# Mutations in a minibinder against a bacterial short chain dehydrogenase

The target is a bacterial short chain dehydrogenase.

Target sequence: MEALSGSLALELAPTRVNTIRPGYIDTDLWRVMSNNEREALKARVRKSFPAQHAGTADDIGHAALFLMTNPYVTGTVIEVSGGENLVPSVF

Starting binder sequence: MSKKKIIMIEPPPDEVSPEEFYKRAEKAVRKYLKAMGYDPDKVLKEAEELRKKYGIENVLFLLLPQ

Co-folded model of the target and the binder:
């Protein structure tokens, strides 16, 4: 199956269609974890991810702004993951 | 803790009414979501709720499992 961004970008041209694939982002969505669990996860992320830290909402927002404002970028998928996609799962 | 990918669909900067843009985009999105085995009503409803919650009305977002 083709990436959805590519198919939609072709069909809806000149409308641009892009995808963000976030890695682990330390947000309120993870508040179901206890503080001890969150700190243990942060330690595993620090040891495993190339970025050596979790992402932030600002990291995703920055990527979204780039995609919204660069008129030559379409049909693509951007990993905003600190390298999580390159290493074994820490979850 | 499943993560979602975010598909961003940007309206052209001019000459397309927002209503006509969203109508055409929705038709294409429904076609592809159906072909991929998703429920288009469910996906589009979630996307609309998030846009309204955060006041983001100028870009269509889809949230799909990674």
């Amino acid at each position: 199956m083709e990436a959805l961004s590519g198919s939609l970008a072709l069909e809806l041209a000149p409308t641009r269609v892009n995808t963000i694939r976030p890695g682990y982002i330390d947000t309120d969505l993870w508040r179901v974890m206890s503080n001890n669990e969150r700190e243990a996860l942060k330690a595993r992320v620090r040891k495993s991810f190339p970025a050596q830290h979790a992402g932030t909402a600002d990291d995703i927002g920055h990527a979204a702004l780039f995609l919204m404002t660069n008129p030559y970028v379409t049909g693509t998928v951007i990993e905003v993951s600190g390298g999580e996609n390159l290493v074994p799962s820490v979850f | 803790m499943s993560k979602k990918k975010i598909i961003m669909i940007e309206p052209p900067p001019d000459e397309v009414s927002p209503e006509e843009f969203y109508k055409r985009a929705e038709k294409a999105v429904r076609k592809y979501l159906k072909a991929m085995g998703y429920d288009p009503d469910k996906v589009l409803k979630e996307a609309e709720e998030l846009r309204k919650k955060y006041g983001i009305e100028n870009v269509l977002f889809l949230l799909l499992p990674q």

All structures here are computed models of target and binder, and all outcomes are predictions drawn from them, not measurements.

## The binder's strand and first helix

The first trial puts alanine in place of Glu10 and valine in place of Met36. The binder's Glu10, on its strand, pairs its backbone with target Arg16 and touches Arg16 and Met68, while helical Met36 meets target Leu4. In the presence of both mutations, predicted binding appears enhanced, and this design becomes the incumbent. Ala10 keeps only the backbone bond and Val36 has no steady partner, but binder Pro13 and Phe61 now reach target Pro71 and Met68, respectively. Neither mutation can be credited alone.

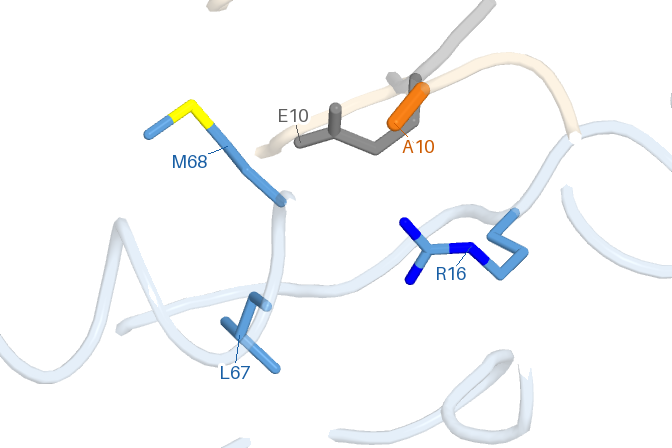
Alanine in place of Glu10 near target Arg16, Leu67 and Met68, with the old side chain gray, the new one orange and target residues blue. These views use one predicted model apiece and draw its polar contacts as dashes; the discussion ignores those that don't recur across predictions.

Next come valine in place of Ile6 and tryptophan in place of Ile7. Within the binder's strand, Ile6 forms a backbone hydrogen bond with target Ile20, and Ile7 rests against target Leu4 and Thr19. Owing to this pair, the modelled complex weakens sharply, and no reliable pose emerges. The large indole may crowd the paired strands, although the valine could also contribute.

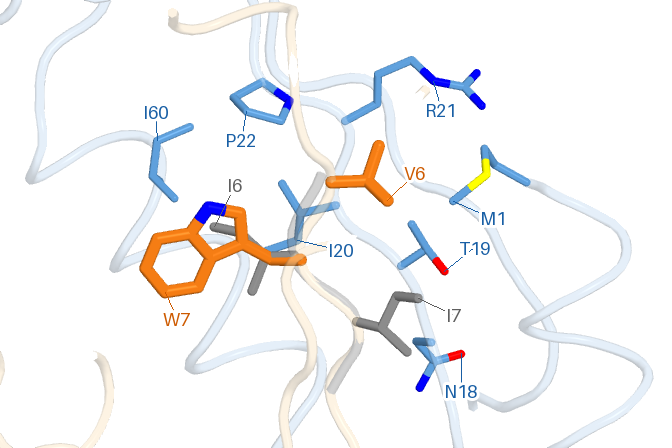
Valine in place of Ile6 and tryptophan in place of Ile7, near target Thr19 and Ile20.

The following trial combines tryptophan in place of Ile6 with phenylalanine in place of Ala28, a helix residue touching target Leu12. With these installed, the design is predicted to be a far inferior binder. Its placement becomes uncertain, and excess bulk at either site could be responsible.

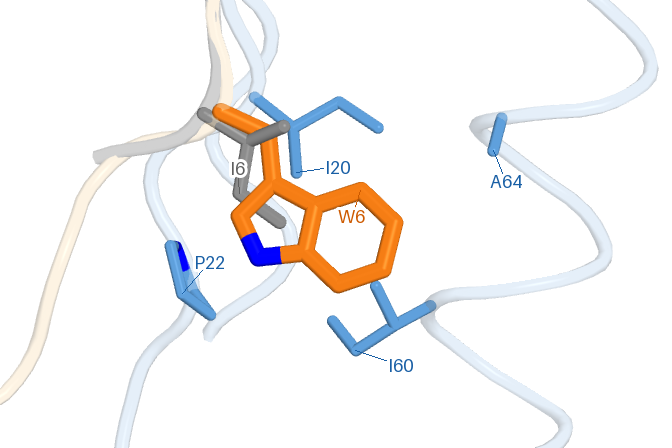
Tryptophan in place of Ile6, near target Ile20, Pro22, Ile60 and Ala64.

## The loops and the helix face

Tryptophan in place of Pro11 alters the loop after the binder's strand, where proline only grazes target Thr15. Assessed against the target, the variant shows a predicted loss in affinity. Trp11 gains a backbone bond to target Arg16 and contact with Met68, but the binder shifts, and its Ile6 loses the bond to target Ile20. The new contacts seem to come at the expense of the original strand pairing.

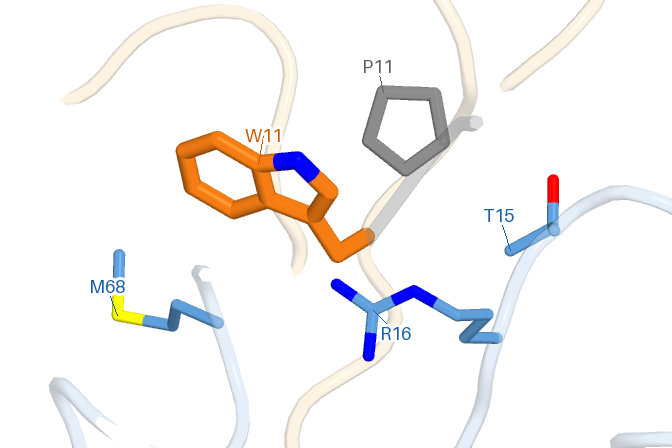
Tryptophan in place of Pro11, near target Thr15, Arg16 and Met68.

Histidine in place of Ala28 enlarges the helix side chain facing target Leu12. The computed result is probably no real difference in affinity, and the incumbent stays. His28 touches the same leucine, so this site apparently has room for a ring but gains little from it.

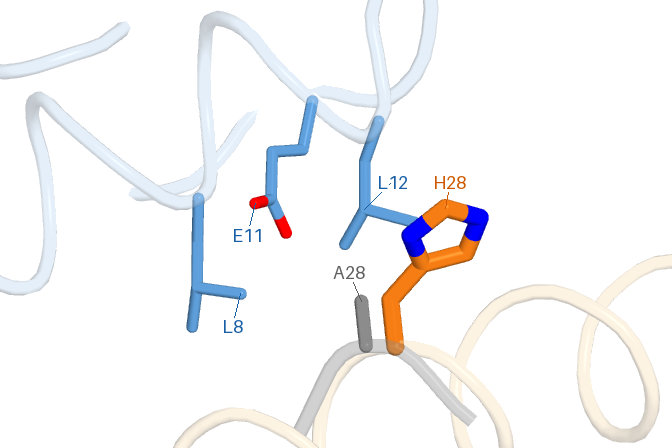
Histidine in place of Ala28, near target Leu8, Glu11 and Leu12.

Asparagine in place of Arg24 is tried with tyrosine in place of Gln66. The binder's Arg24 lies against target Leu12 and hydrogen-bonds to its backbone, while terminal Gln66 bonds to target Arg21 and the backbone of Pro22. In the presence of these mutations, modelled binding appears diminished. Asn24 scarcely reaches Leu12, and Tyr66 keeps its other contacts but loses the hydrogen bond to Arg21. Either lost polar link might account for the decline.

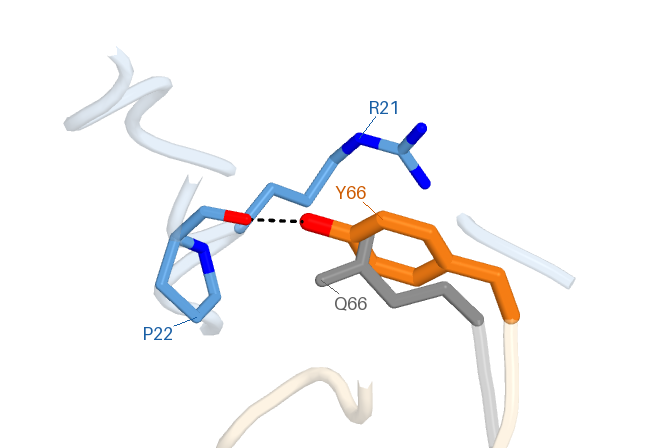
Tyrosine in place of Gln66, near target Arg21 and Pro22.

Alanine in place of Pro12 removes a loop ring that touches target Pro14. After this mutation, the predicted complex stays about as stable as before, and the incumbent is retained. Ala12 preserves the contact, and binder Glu15 and Arg24 gain hydrogen bonds to target Thr15 without evident benefit. The ring seems dispensable here.

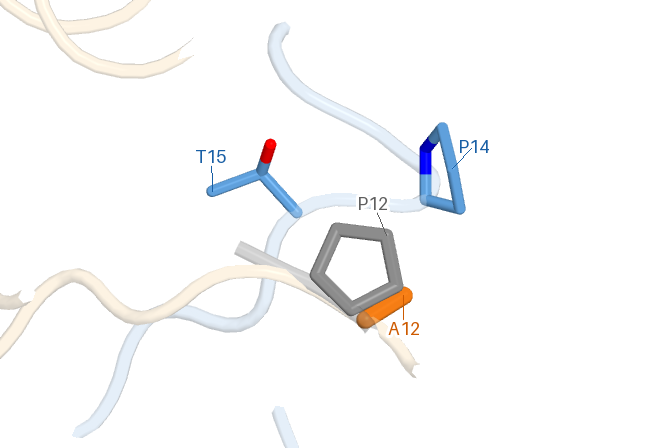
Alanine in place of Pro12, near target Pro14 and Thr15.

Tryptophan in place of Val29 changes a helix residue that touched target Leu8 at the start but has no steady partner in the incumbent. With tryptophan installed, the design is expected to be a much poorer binder. No dependable pose is found, perhaps because the indole cannot fit without displacing the binder's helix.

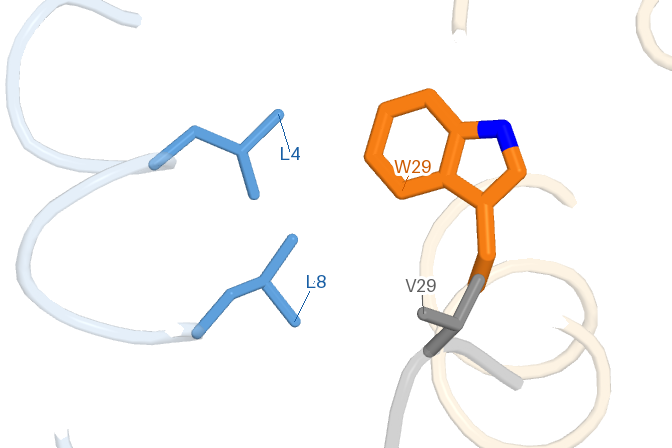
Tryptophan in place of Val29, near target Leu4 and Leu8.

## The paired strands and target Met68

Methionine in place of Ile7 puts a flexible chain where the binder meets target Leu4 and Thr19. Against the target, this variant gives essentially no predicted change in affinity and is not kept. Met7 reaches target Leu4, Ser5, Leu8 and Val17, while binder Gln66 loses hold of target Arg21. The gains and losses may offset each other.

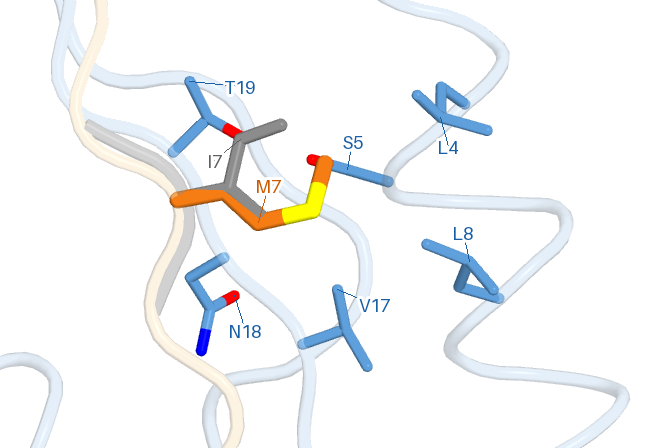
Methionine in place of Ile7, near target Leu4, Ser5, Leu8, Val17 and Thr19.

Glycine in place of Ile6 removes the side chain from the residue paired with target Ile20. The prediction points to a large loss in affinity, with no trustworthy pose. Glycine can still make backbone hydrogen bonds, but its flexibility and lack of hydrophobic bulk probably destabilize the strand that presents them.

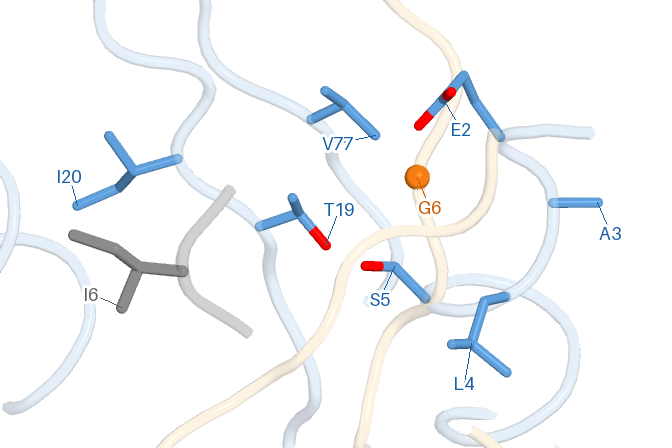
Glycine in place of Ile6, laid onto the incumbent's pose near target Thr19 and Ile20.

Alanine in place of Val59 shortens a binder loop residue that touches target Met68. In the presence of alanine, predicted binding appears enhanced, and the variant becomes the incumbent. Ala59 still meets Met68, and binder Lys5 now lies against target Met1 and Arg21, despite sharing the arginine's charge. The smaller residue may let the binder settle more comfortably, though the contacts offer no clear explanation.

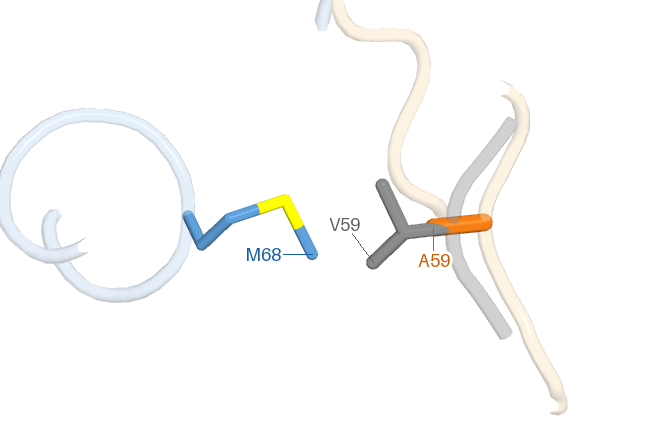
Alanine in place of Val59, beside target Met68.

Phenylalanine in place of Ile7 is paired with methionine in place of Arg24. The binder's Ile7 touches target Leu4 and Thr19, and its Arg24 now bonds to the backbone of target Glu11, Leu12 and Ala13. Owing to these mutations, the computed complex weakens greatly and has no well-defined pose. A rigid ring may fit poorly at position 7, and methionine cannot supply arginine's hydrogen bonds, but the two effects cannot be separated.

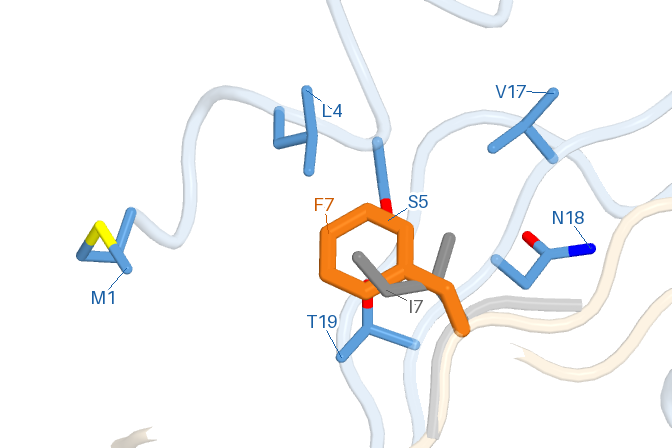
Phenylalanine in place of Ile7, near target Leu4, Val17 and Thr19.

Glutamate in place of Ala10 restores the starting residue where alanine pairs with the backbone of target Arg16 and touches Met68. With glutamate installed, the design is predicted to be a superior binder and becomes the incumbent. Glu10 keeps both contacts and adds a salt bridge to Arg16, so a side chain able to reach that arginine probably helps. This also hints that Val36 drove the first trial's gain, although the background has since changed.

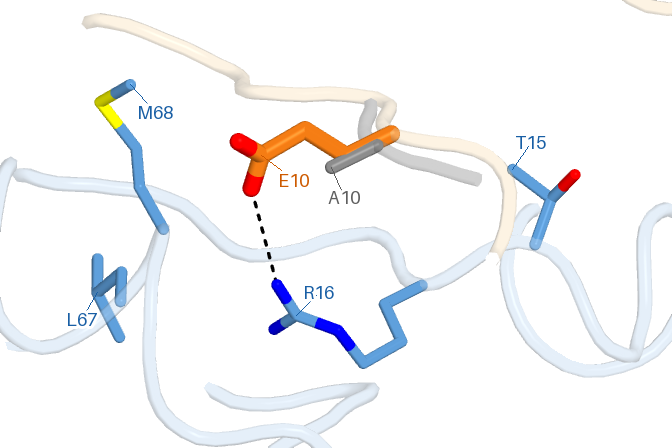
Glutamate in place of Ala10, near target Arg16 and Met68.

## Along the strand and around target Thr15

Tyrosine in place of Phe21 adds a hydroxyl to a binder helix residue that only brushes target Thr15. The variant shows a large predicted loss in affinity. Tyr21 is just as marginal a contact, and binder Lys5 parts from target Met1, which hardly explains so large an effect. The hydroxyl may disturb the binder's own packing.

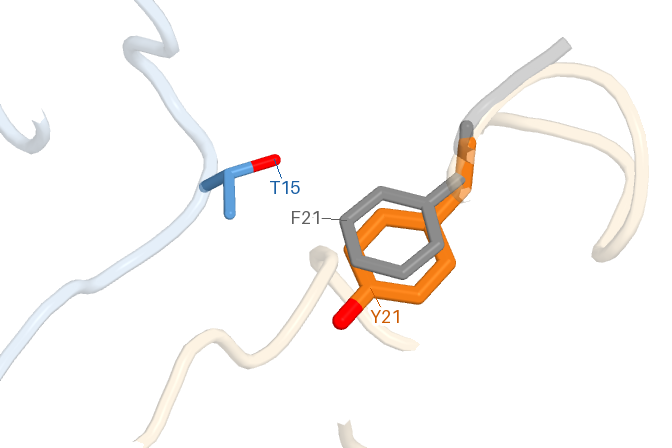
Tyrosine in place of Phe21, near target Thr15.

Threonine in place of Glu10 removes the binder's charge opposite target Arg16, at a site that also touches Met68. The likely outcome, as modelled, is no real difference in affinity, so glutamate stays. Thr10 keeps the backbone bond and lies against both target residues. The salt bridge thus seems replaceable by close contact with the arginine, which alanine did not provide.

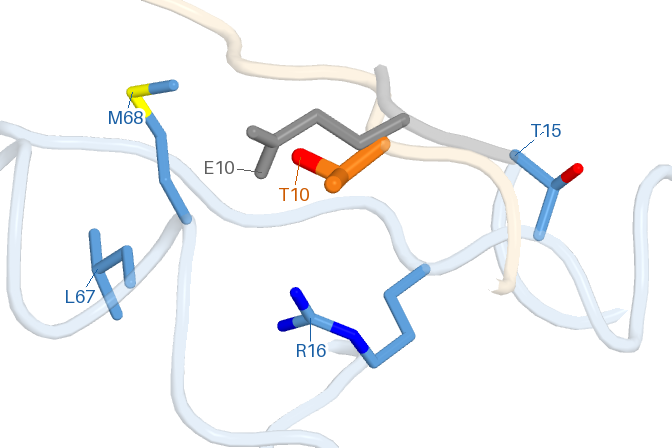
Threonine in place of Glu10, near target Arg16 and Met68.

Valine in place of Ile7 trims the side chain lying against target Leu4 and Thr19. In its presence, predicted binding appears largely unaffected, and the incumbent stands. Val7 retains only the Thr19 contact. Together with the methionine result, this suggests that aliphatic chains of several lengths serve here.

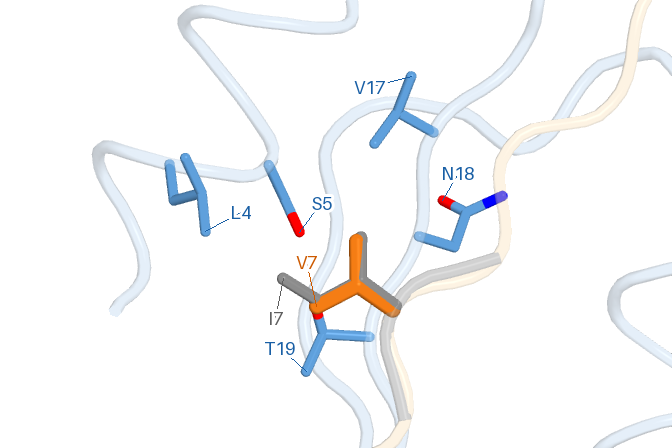
Valine in place of Ile7, near target Leu4 and Thr19.

Leucine in place of Lys3 changes a binder loop residue that touches target Gly23 and forms a salt bridge with Glu84. Following this mutation, the modelled complex holds much as before, and lysine is retained. Leu3 turns to target Pro22 and Ile25, where hydrophobic contact may compensate for the lost charge pair.

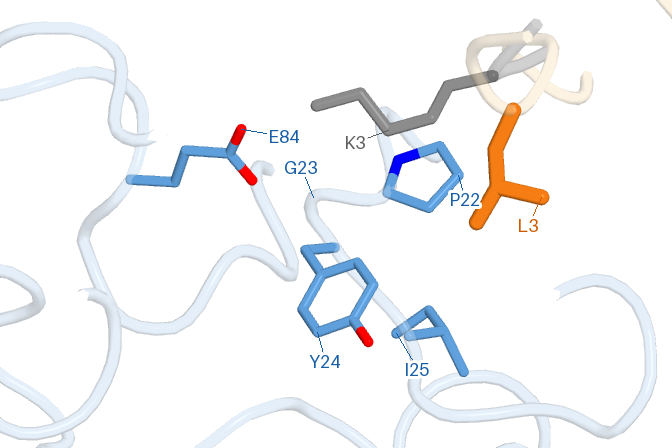
Leucine in place of Lys3, near target Pro22, Gly23, Ile25 and Glu84.

Tyrosine in place of Pro11 revisits the loop residue that skims target Thr15. With tyrosine installed, the design is expected to be a far weaker binder. Tyr11 finds no steady partner, binder Pro12 leaves target Pro14, and binder Arg24 loses its bond to target Leu12. Since tryptophan also fared poorly, proline probably shapes this loop in a way that large aromatic residues cannot.

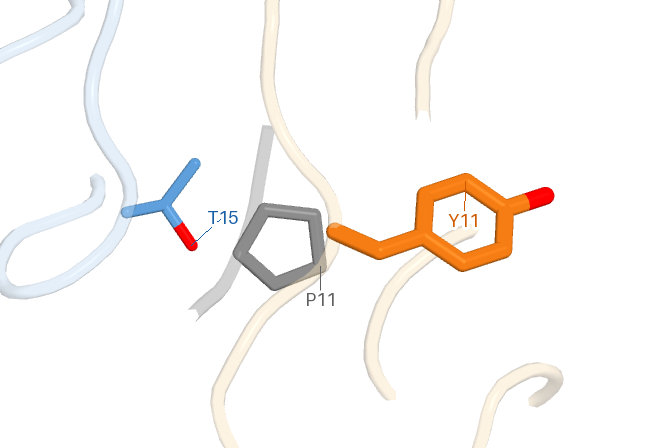
Tyrosine in place of Pro11, near target Thr15.

Glutamine in place of Met8 is combined with methionine in place of Ala28. The binder's Met8 pairs its backbone with target Asn18 and nestles among Ile20, Ala64, Leu67 and Met68, while its Ala28 touches target Glu11 and Leu12. This variant brings a large predicted loss in affinity and no credible pose. Burying a polar amide in that hydrophobic patch is the likelier cause, since position 28 tolerated histidine, but neither mutation is tested alone.

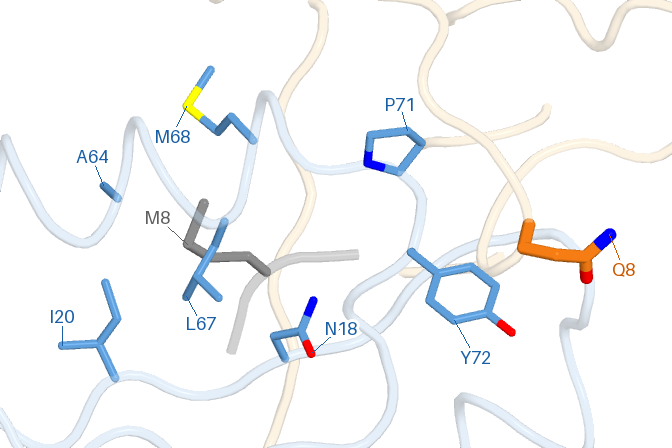
Glutamine in place of Met8, laid onto the incumbent's pose near target Ile20, Ala64, Leu67 and Met68.

## What the target asks of a binder

The best design carries valine in place of Met36 and alanine in place of Val59, with Glu10 restored. It is predicted to bind far better than the starting design, and its interface is modelled with confidence.

Final binder sequence: MSKKKIIMIEPPPDEVSPEEFYKRAEKAVRKYLKAVGYDPDKVLKEAEELRKKYGIENALFLLLPQ

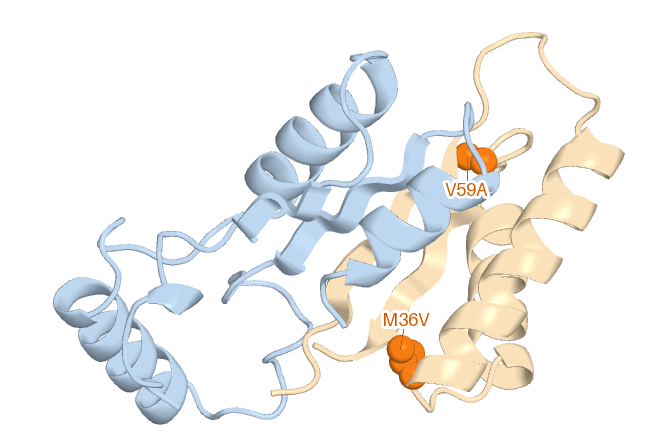
The whole final complex, with the target pale blue, the binder pale orange and side chains that differ from the start as orange spheres.

The predictions favor a binder strand whose positions 6, 8 and 10 pair with the backbone of target Ile20, Asn18 and Arg16. Along it, they favor isoleucine at 6, an aliphatic residue at 7, methionine at 8 for the hydrophobic patch, and glutamate or threonine at 10 to engage Arg16.

Beside the strand, the favored binder helix covers target Leu4, Leu8, Glu11 and Leu12. Its Arg24 bonds to the target backbone, while Lys31 and Tyr32, never mutated, engage Glu11. The best models also keep binder Pro11, Phe21, Val29 and Gln66, with small hydrophobic residues at 36 and 59. Binder positions 3, 12 and 28 allow some variation.

The predictions disfavor glycine at binder position 6, large aromatic residues at 11, tyrosine at 21 and tryptophan at 29. Less certainly, because the evidence comes from paired mutations, they also disfavor aromatic residues at 6 or 7, a polar residue at 8 and the loss of Arg24.